# Reshaping a nanobody against a bacterial thioredoxin

The target is a thioredoxin, a small redox protein, from an unclassified Ruminococcus. The binder is a 113-residue nanobody. All structures and changes in binding described here come from computer prediction, with nothing measured at the bench.

Target sequence: MDEIELFAENFHEEVIDSELPVLIDFWAPWCGPCRAAAPAVAELAEELAELAEELAGRAKVCKVNVDEAPELASEFEVMNIPTFMVFKDGECIGREVGFRGKNSLTALLGL

Starting nanobody: DVQLVESGGGLVQPGGSLRLSCAASESISSFIILAWYRQGPGEQRELVAVIYSRGMTNYADSVKGRFTISRDNAKNMVYLLMSNLRPEDTAVYYCNRSRKDPWGQGTQVTVSS

A model of the two together, with the target as the first chain:
């Protein structure tokens, strides 16, 4: 299961109009802590996508490379990375600066 | 519920301009996003333009360079300035936050010679 890459062009469709809660990972390739978090974020994305998994279909995972989509980072005032945001029904319902473990992310999603 | 009421549509010749308005029943300053959608005859409703709370905008490819979305939080208004209109822009235009929110009546734009 692949994480969805976000740009200004698809943010509304993938996040705002999403039927599911959306976890967004704001990151950059030069960010060591982002790279350290990446395996856990990818594992969560896989668990959400796999039909045999308990979490299947409960949320989706997206990512924003702040170098490639700086307008998104600016719009949401992302000053430090990694930053995680959760959107549900077009509203931001959670925000966490820094990676605090996969369980913290599932809690942020309300799972 | 927030009510969003569209207005400003009409009949216009190709190449013409219109400004659509969307009046909100409550403050829109806390809304992350406001958007215009449209639905042409026999078509699905499509996103046309979006404006975020800090000013980021995005447009459907078919309208880039011709349409401009703006918001006035003090007046609880969202606008869509449409320029250089084409027959394919003929549609009912809707203002909304997302597809999951209730739809208003919309405002009809007809571009015809």
């Amino acid at each position: 299961m692949d994480e969805i890459e976000l740009f200004a062009e698809n943010f509304h469709e993938e996040v705002i109009d999403s039927e599911l809660p959306v976890l967004i990972d704001f990151w950059a390739p030069w960010c060591g802590p982002c790279r350290a978090a990446a395996p856990a974020v990818a594992e969560l994305a896989e668990e959400l996508a796999e039909l045999a998994e308990e979490l299947a279909g409960r949320a989706k995972v997206c990512k924003v490379n702040v170098d490639e989509a700086p307008e998104l980072a600016s719009e949401f005032e992302v000053m430090n990375i990694p930053t995680f945001m959760v959107f549900k029904d077009g509203e931001c319902i959670g925000r966490e600066v820094g990676f605090r473990g996969k369980n913290s992310l599932t809690a942020l999603l309300g799972l | 519920d927030v009510q969003l009421v569209e207005s400003g549509g009409g009949l216009v010749q190709p190449g013409g301009s219109l400004r659509l308005s969307c009046a909100a029943s409550e403050s829109i300053s806390s809304f992350i996003i406001l958007a215009w959608y449209r639905q042409g005859p026999g078509e699905q409703r499509e996103l046309v333009a979006v404006i975020y709370s800090r000013g980021m905008t995005n447009y459907a490819d078919s309208v880039k360079g011709r349409f401009t979305i703006s918001r006035d939080n003090a007046k609880n208004m969202v606008y869509l300035l449409m320029s250089n209109l084409r027959p394919e822009d003929t549609a009912v235009y809707y203002c909304n936050r997302s597809r999951k929110d209730p739809w208003g009546q919309g405002t009809q734009v007809t571009v015809s010679s």

The site combines hydrophobic target residues (Phe11, Ile16, Phe76) with His12 and many acidic ones, including Asp17, Glu75, Glu77, Asp89 and Glu91. Numbering runs sequentially along each chain, without an antibody scheme. Each variant is built from the current lead and compared with it, beginning with the starting nanobody.

## S53F and M56N

In the binder's CDR2, Ser53 hydrogen-bonds to target Glu75, while Met56 lies against Ala8, Glu71, Leu72 and Glu75. The prediction for this pair is strongly affinity-reducing. No reliable complex emerges, so the cause is uncertain, though the changes remove both a hydroxyl partner for Glu75 and hydrophobic cover for Leu72.

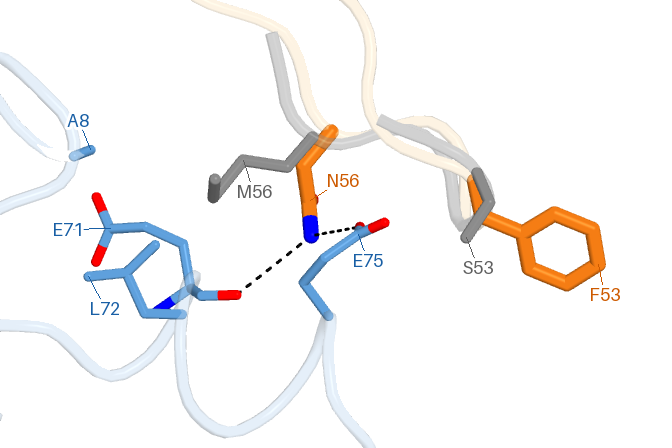
S53F and M56N near target Ala8, Glu71, Leu72 and Glu75, with old side chains gray, new ones orange and target residues blue. These views use one predicted model apiece and draw its polar contacts as dashes; only those that persist from model to model count as bonds in the text.

## Y52L and M56I

Binder Tyr52, in CDR2, touches target Phe11, Glu75 and Phe76 and hydrogen-bonds to the His12 backbone; Met56 rests beside Leu72. If tested, this variant should come out far behind the current lead. Its placement is unresolved. Leucine lacks tyrosine's ring and hydroxyl, but isoleucine's branching could also be responsible.

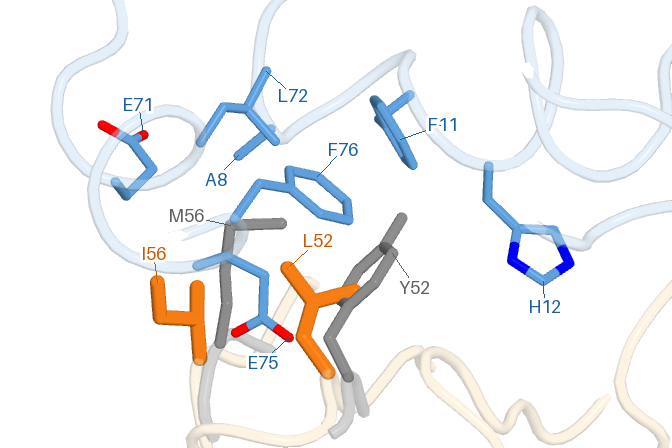
Y52L and M56I beside target Phe11, His12, Leu72 and Glu75.

## R54G and R99P

Binder Arg54 (CDR2) forms a salt bridge with target Glu77, and Arg99 (CDR3) forms one with Asp17. This is probably a worse binder, by the prediction. Both bridges vanish, and proline, lacking an amide hydrogen, also drops the backbone bond to Asp17. Removing positive charge plausibly costs binding on so acidic a surface.

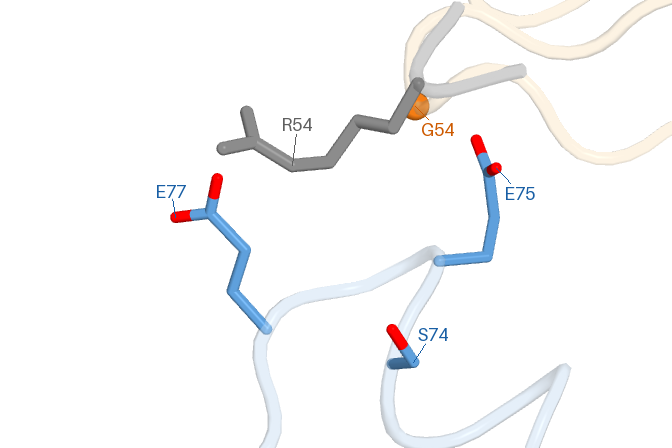
R54G beside target Ser74, Glu75 and Glu77.

## I32D and G55Y

Binder Ile32, in CDR1, sits against target Phe76, Glu91 and Cys92, while Gly55 in CDR2 only grazes Glu75. The computed verdict is a large loss of affinity. The variant finds no dependable position. Aspartate may be repelled by Glu91, or tyrosine may strain a turn that suits glycine.

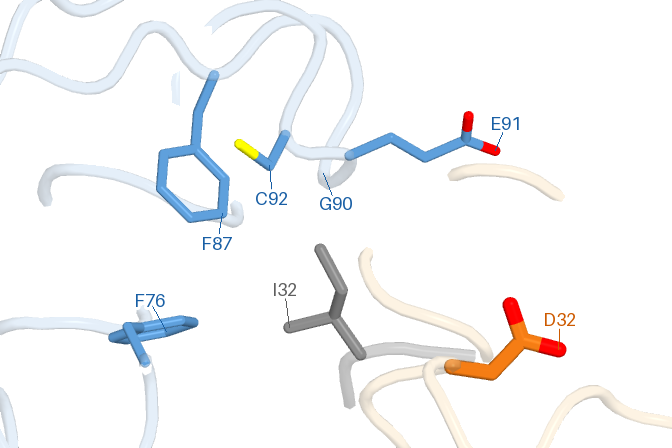
I32D near target Phe76, Phe87, Glu91 and Cys92.

## I32L and R54N

These changes replace the binder's Ile32, next to target Phe76, and Arg54, paired with Glu77. The variant is expected to trail the current lead badly. With no trustworthy complex to inspect, losing the salt bridge is a plausible cause, but even the conservative leucine cannot be cleared.

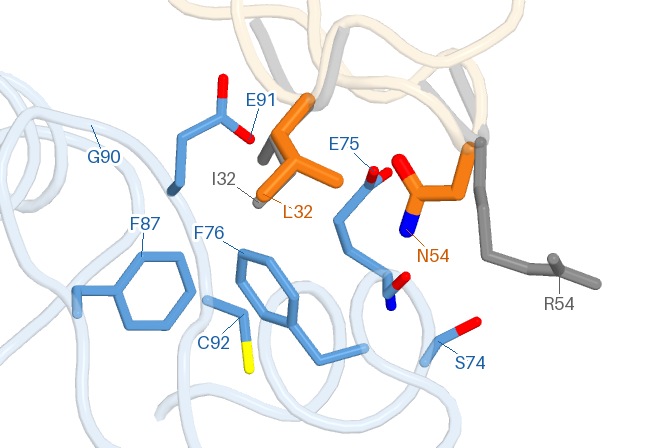
I32L and R54N, overlaid on the earlier design's pose, near target Glu75, Phe76 and Glu91.

## R54S and G55F

Binder Arg54 reaches target Glu75 and Glu77; neighboring Gly55 contributes little contact. The prediction points to a weaker binder. Ser54 hydrogen-bonds to Glu75, Phe55 finds no lasting partner, and Ile32 slips off target Glu91 and Cys92. A neutral hydrogen bond may be a poor substitute for the Glu77 salt bridge.

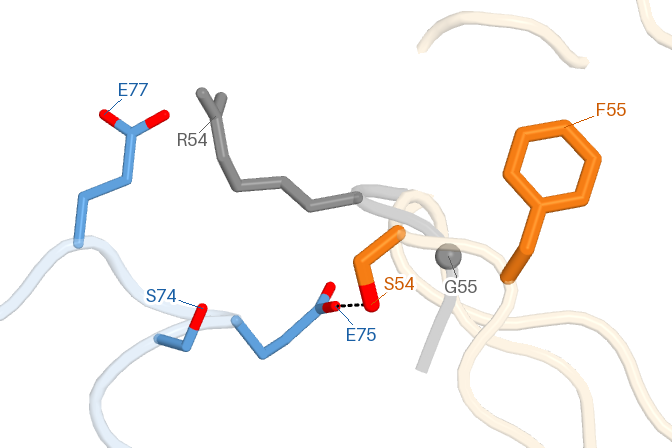
R54S and G55F beside target Ser74, Glu75 and Glu77.

## I32V and R54Y

Valine shortens binder Ile32 where it meets target Phe76 and Cys92, and tyrosine replaces Arg54 opposite Glu77. Predicted affinity falls sharply, and the binding arrangement is uncertain. Every variant lacking Arg54 has lost ground so far, which suggests its charge matters, although each carries a second change.

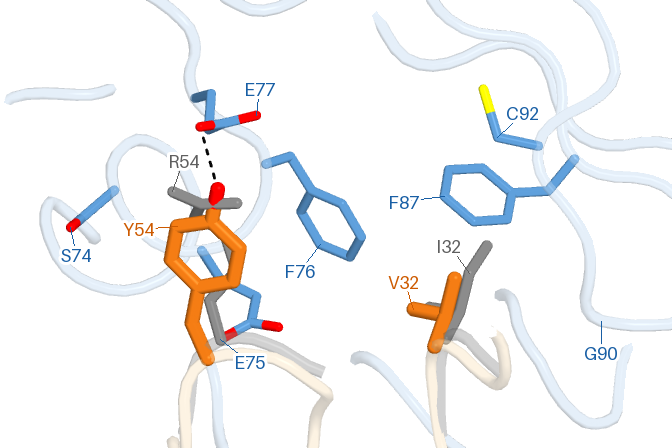
I32V and R54Y near target Glu75, Phe76, Glu77 and Cys92.

## I32Q and I33A

In CDR1, binder Ile32 contacts target Phe76, Glu91 and Cys92, and Ile33 contacts His12 and Ile16. This variant should come out ahead in predicted binding, and it becomes the current lead. Gln32 lies against target Phe87 and Glu91, with a backbone hydrogen bond to the latter. Ala33 keeps Ile16, which binder Tyr52 now reaches too. Less bulk at 33 may let the loops settle differently, though the two changes cannot be judged separately.

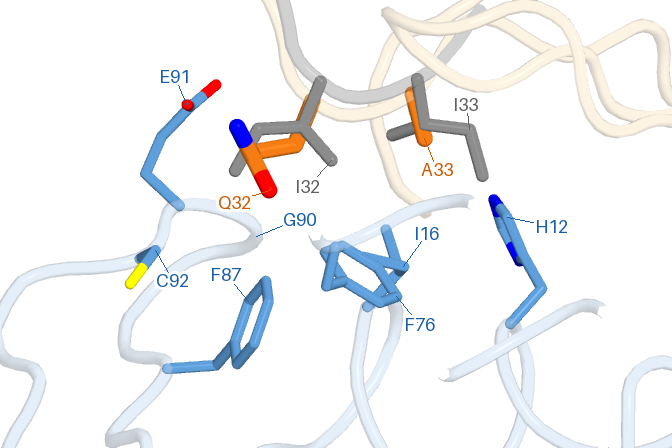
I32Q and I33A among target His12, Ile16, Phe76, Phe87 and Glu91.

## S53R and N58H

In the current lead's CDR2, Ser53 bonds to target Glu75 through the backbone, and Asn58 touches Ala8. The result is probably a better binder, as modelled, and both changes carry forward. Arg53 keeps the backbone bond and adds a salt bridge to Glu77, while His58 meets target Glu9. Binder Arg97 also regains a bridge to Glu91 that the previous step lost. Better charge matching is a likely contributor.

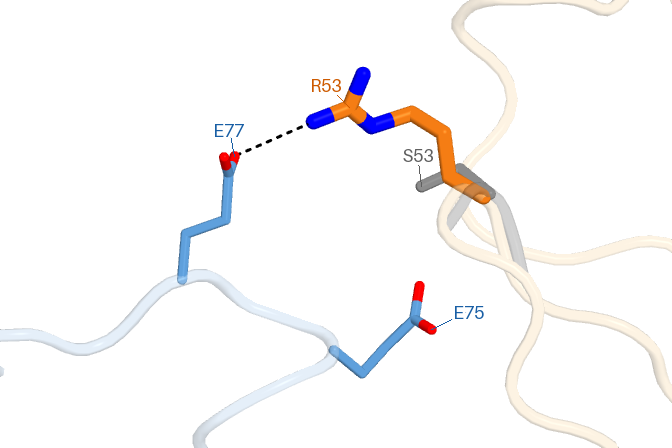
S53R beside target Glu75 and Glu77.

## Y52R and R54Y

Binder Tyr52 spans target Phe11, Ile16 and Glu75 and bonds to the His12 backbone; Arg54 pairs with Glu77. The swap is predicted to be severely affinity-reducing. Arg52 bridges to Glu75 but loses His12 and Ile16, Tyr54 has no stable contact, and CDR1 loosens. Net charge is unchanged, so where the charge and ring sit appears to matter.

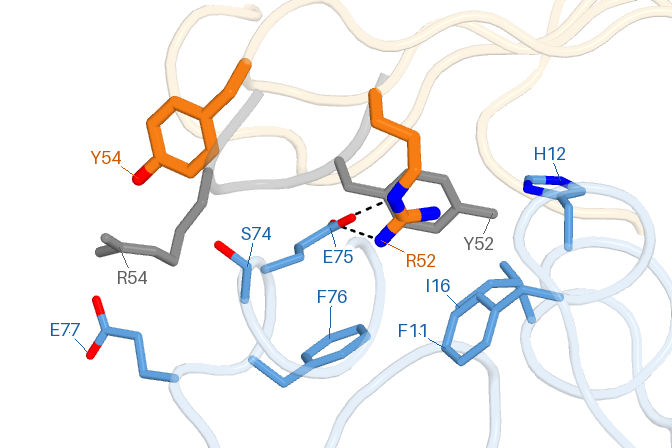
Y52R and R54Y near target Phe11, His12, Ile16, Glu75 and Glu77.

## Q32L and A33P

Binder Gln32 engages target Phe87 and Glu91, and Ala33 touches Ile16. In a test, this pair would be expected to fall far behind the current lead. Leu32 reaches target Phe76 and Phe87 but gives up Glu91, including the backbone bond; Pro33 meets His12 and Ile16. Proline may distort the loop, and the added hydrophobic contact does not seem to compensate.

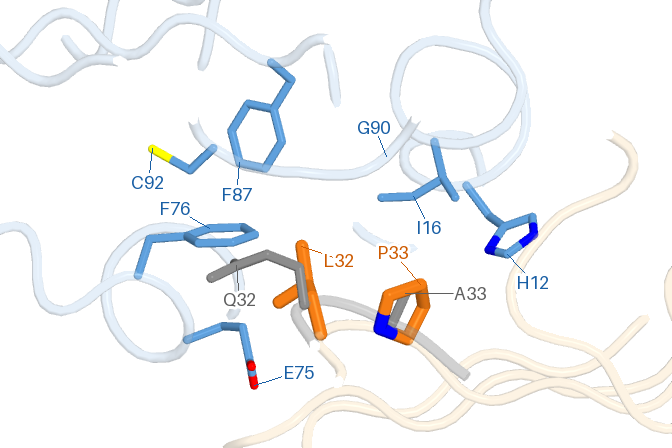
Q32L and A33P among target His12, Ile16, Phe76 and Phe87.

## V50R and S98T

Binder Val50 (CDR2) rests on target His12, and Ser98 (CDR3) on Ile16. This is probably a neutral change in computed binding, so the current lead stays. Arg50 touches Ile16 and bridges to Asp17, while Thr98 merely brushes the target. Framework Tyr37 loses target His12 as binder His58 picks it up, so gains and losses may cancel.

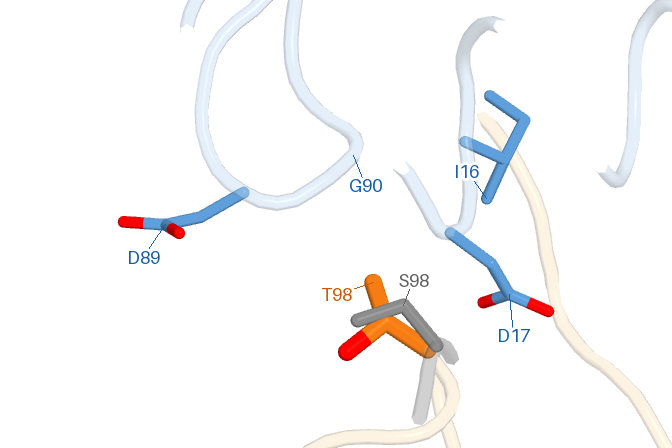
S98T near target Ile16, Asp17, Asp89 and Gly90.

## F31G and R99Y

Binder Phe31, in CDR1, skims target Glu91, whereas Arg99 grips Asp17 through both backbone and side chain. The predicted effect is a steep drop in affinity. The nanobody docks differently, with Tyr99 against target Trp30 and Val66 and Gly31 out of steady contact. Arg99 may anchor the original orientation, although glycine could also loosen CDR1.

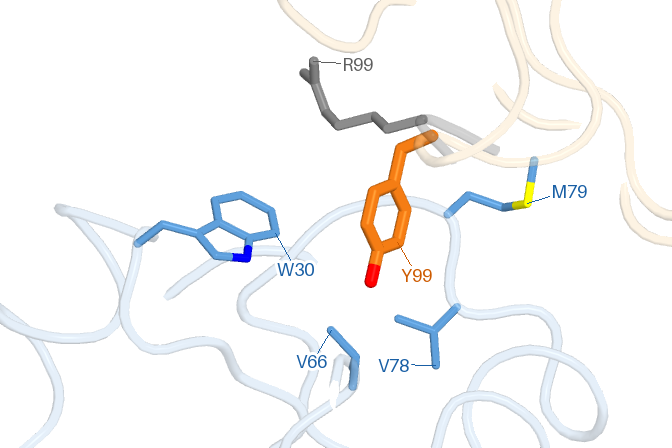
R99Y near target Trp30, Val66, Val78 and Met79, with the earlier binder overlaid on the variant's pose.

## M56L and D101Y

Binder Met56 touches target Glu71, Leu72 and Glu75, while Asp101 in CDR3 has no consistent partner. This variant is predicted to finish ahead, and it becomes the current lead. Leu56 keeps Glu71 and Glu75 but leaves Leu72. Tyr101 lies against target Asp89 and hydrogen-bonds to its backbone. That contact, and removing a negative charge near an acidic patch, could explain the gain, though neither change is tried alone.

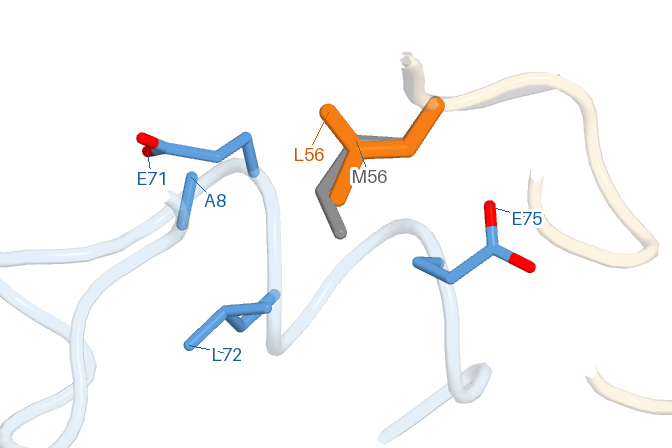
M56L beside target Ala8, Glu71, Leu72 and Glu75.

## F31I and Y52R

Binder Phe31 has only glancing contact with target Glu91, while Tyr52 engages Phe11, His12, Ile16 and Glu75. The modelling indicates a much worse binder. Ile31 makes no steady contact. Arg52 again bridges to Glu75 and loses His12 and Ile16, and Gln32 again releases target Phe87 and Glu91. The repetition, now with Arg54 intact, casts suspicion on Y52R.

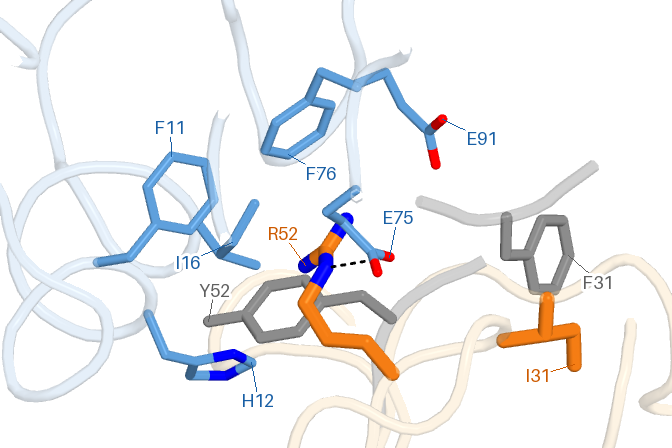
F31I and Y52R near target Phe11, His12, Glu75, Phe76 and Glu91.

## H58V and S98A

Binder His58 touches target Glu9 and bonds to its backbone, and Ser98 contacts Ile16. The prediction is roughly affinity-neutral, and the changes are not kept. Val58 shifts to target Ala8, while Ala98 retains Ile16. Neither the His58 hydrogen bond nor the Ser98 hydroxyl appears essential.

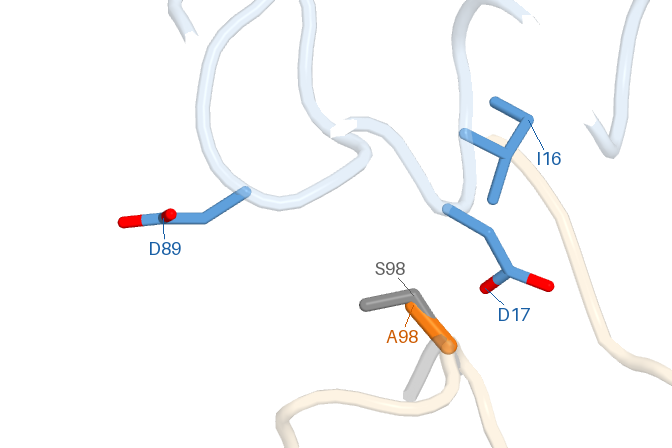
S98A near target Ile16, Asp17 and Asp89.

## Y52F and L56H

Binder Tyr52 bonds to the target's His12 backbone, and Leu56 lies along Glu71 and Glu75. If tested, this variant should land far behind the current lead, and no credible binding position is found. Phenylalanine keeps the ring but lacks the hydroxyl, so that bond may matter; histidine at 56 could equally be at fault.

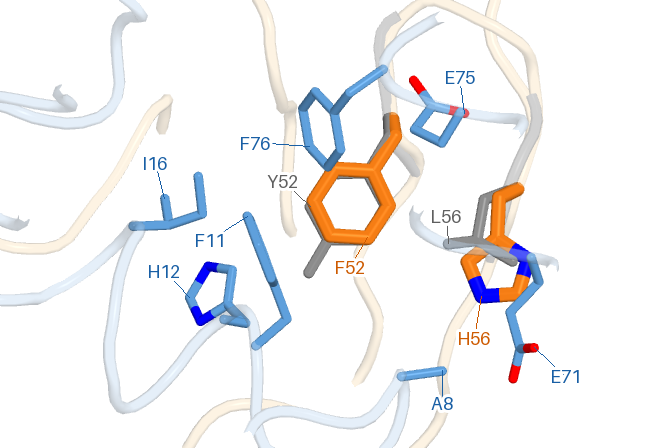
Y52F and L56H, overlaid on the earlier design's pose, near target Phe11, His12, Glu71 and Glu75.

## What this target wants from a binder

The best design carries I32Q, I33A, S53R, M56L, N58H and D101Y. It is predicted to bind far better than the starting nanobody, with a confidently modelled interface.

Final nanobody: DVQLVESGGGLVQPGGSLRLSCAASESISSFQALAWYRQGPGEQRELVAVIYRRGLTHYADSVKGRFTISRDNAKNMVYLLMSNLRPEDTAVYYCNRSRKYPWGQGTQVTVSS

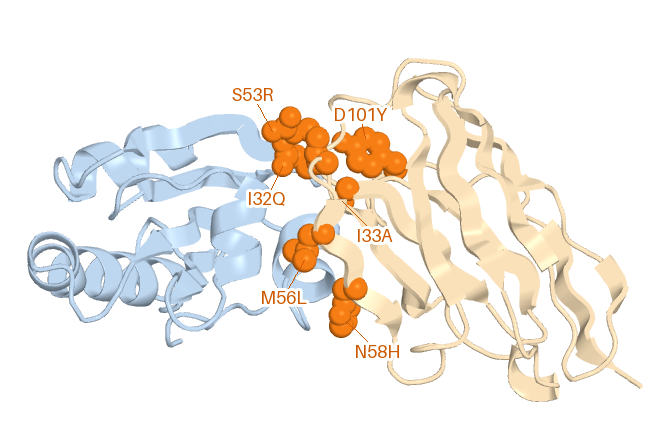
The whole final complex, with the target pale blue, the binder pale orange and side chains that differ from the start as orange spheres.

Because changes come in pairs, individual preferences remain inferences. The predictions favor a binder with tyrosine at 52, covering target Phe11 and Ile16 and bonding to the His12 backbone. Framework Tyr37, Leu47 and Val50 surround that histidine. Around this center they favor well-placed positive charges: binder Arg53 and Arg54 for target Glu77, Arg99 for Asp17, Arg97 for Glu91 and Lys100 for Asp89.

They also favor glutamine at binder position 32 with a small alanine at 33, glycine at 55, leucine or methionine at 56, and tyrosine at 101. Positions 58 and 98 seem more forgiving. The changes to avoid, on this evidence, are replacing Tyr52, Arg54 or Arg99, and putting bulky rings at 53 or 55. A new salt bridge seems to bring little when it displaces the contacts with target His12.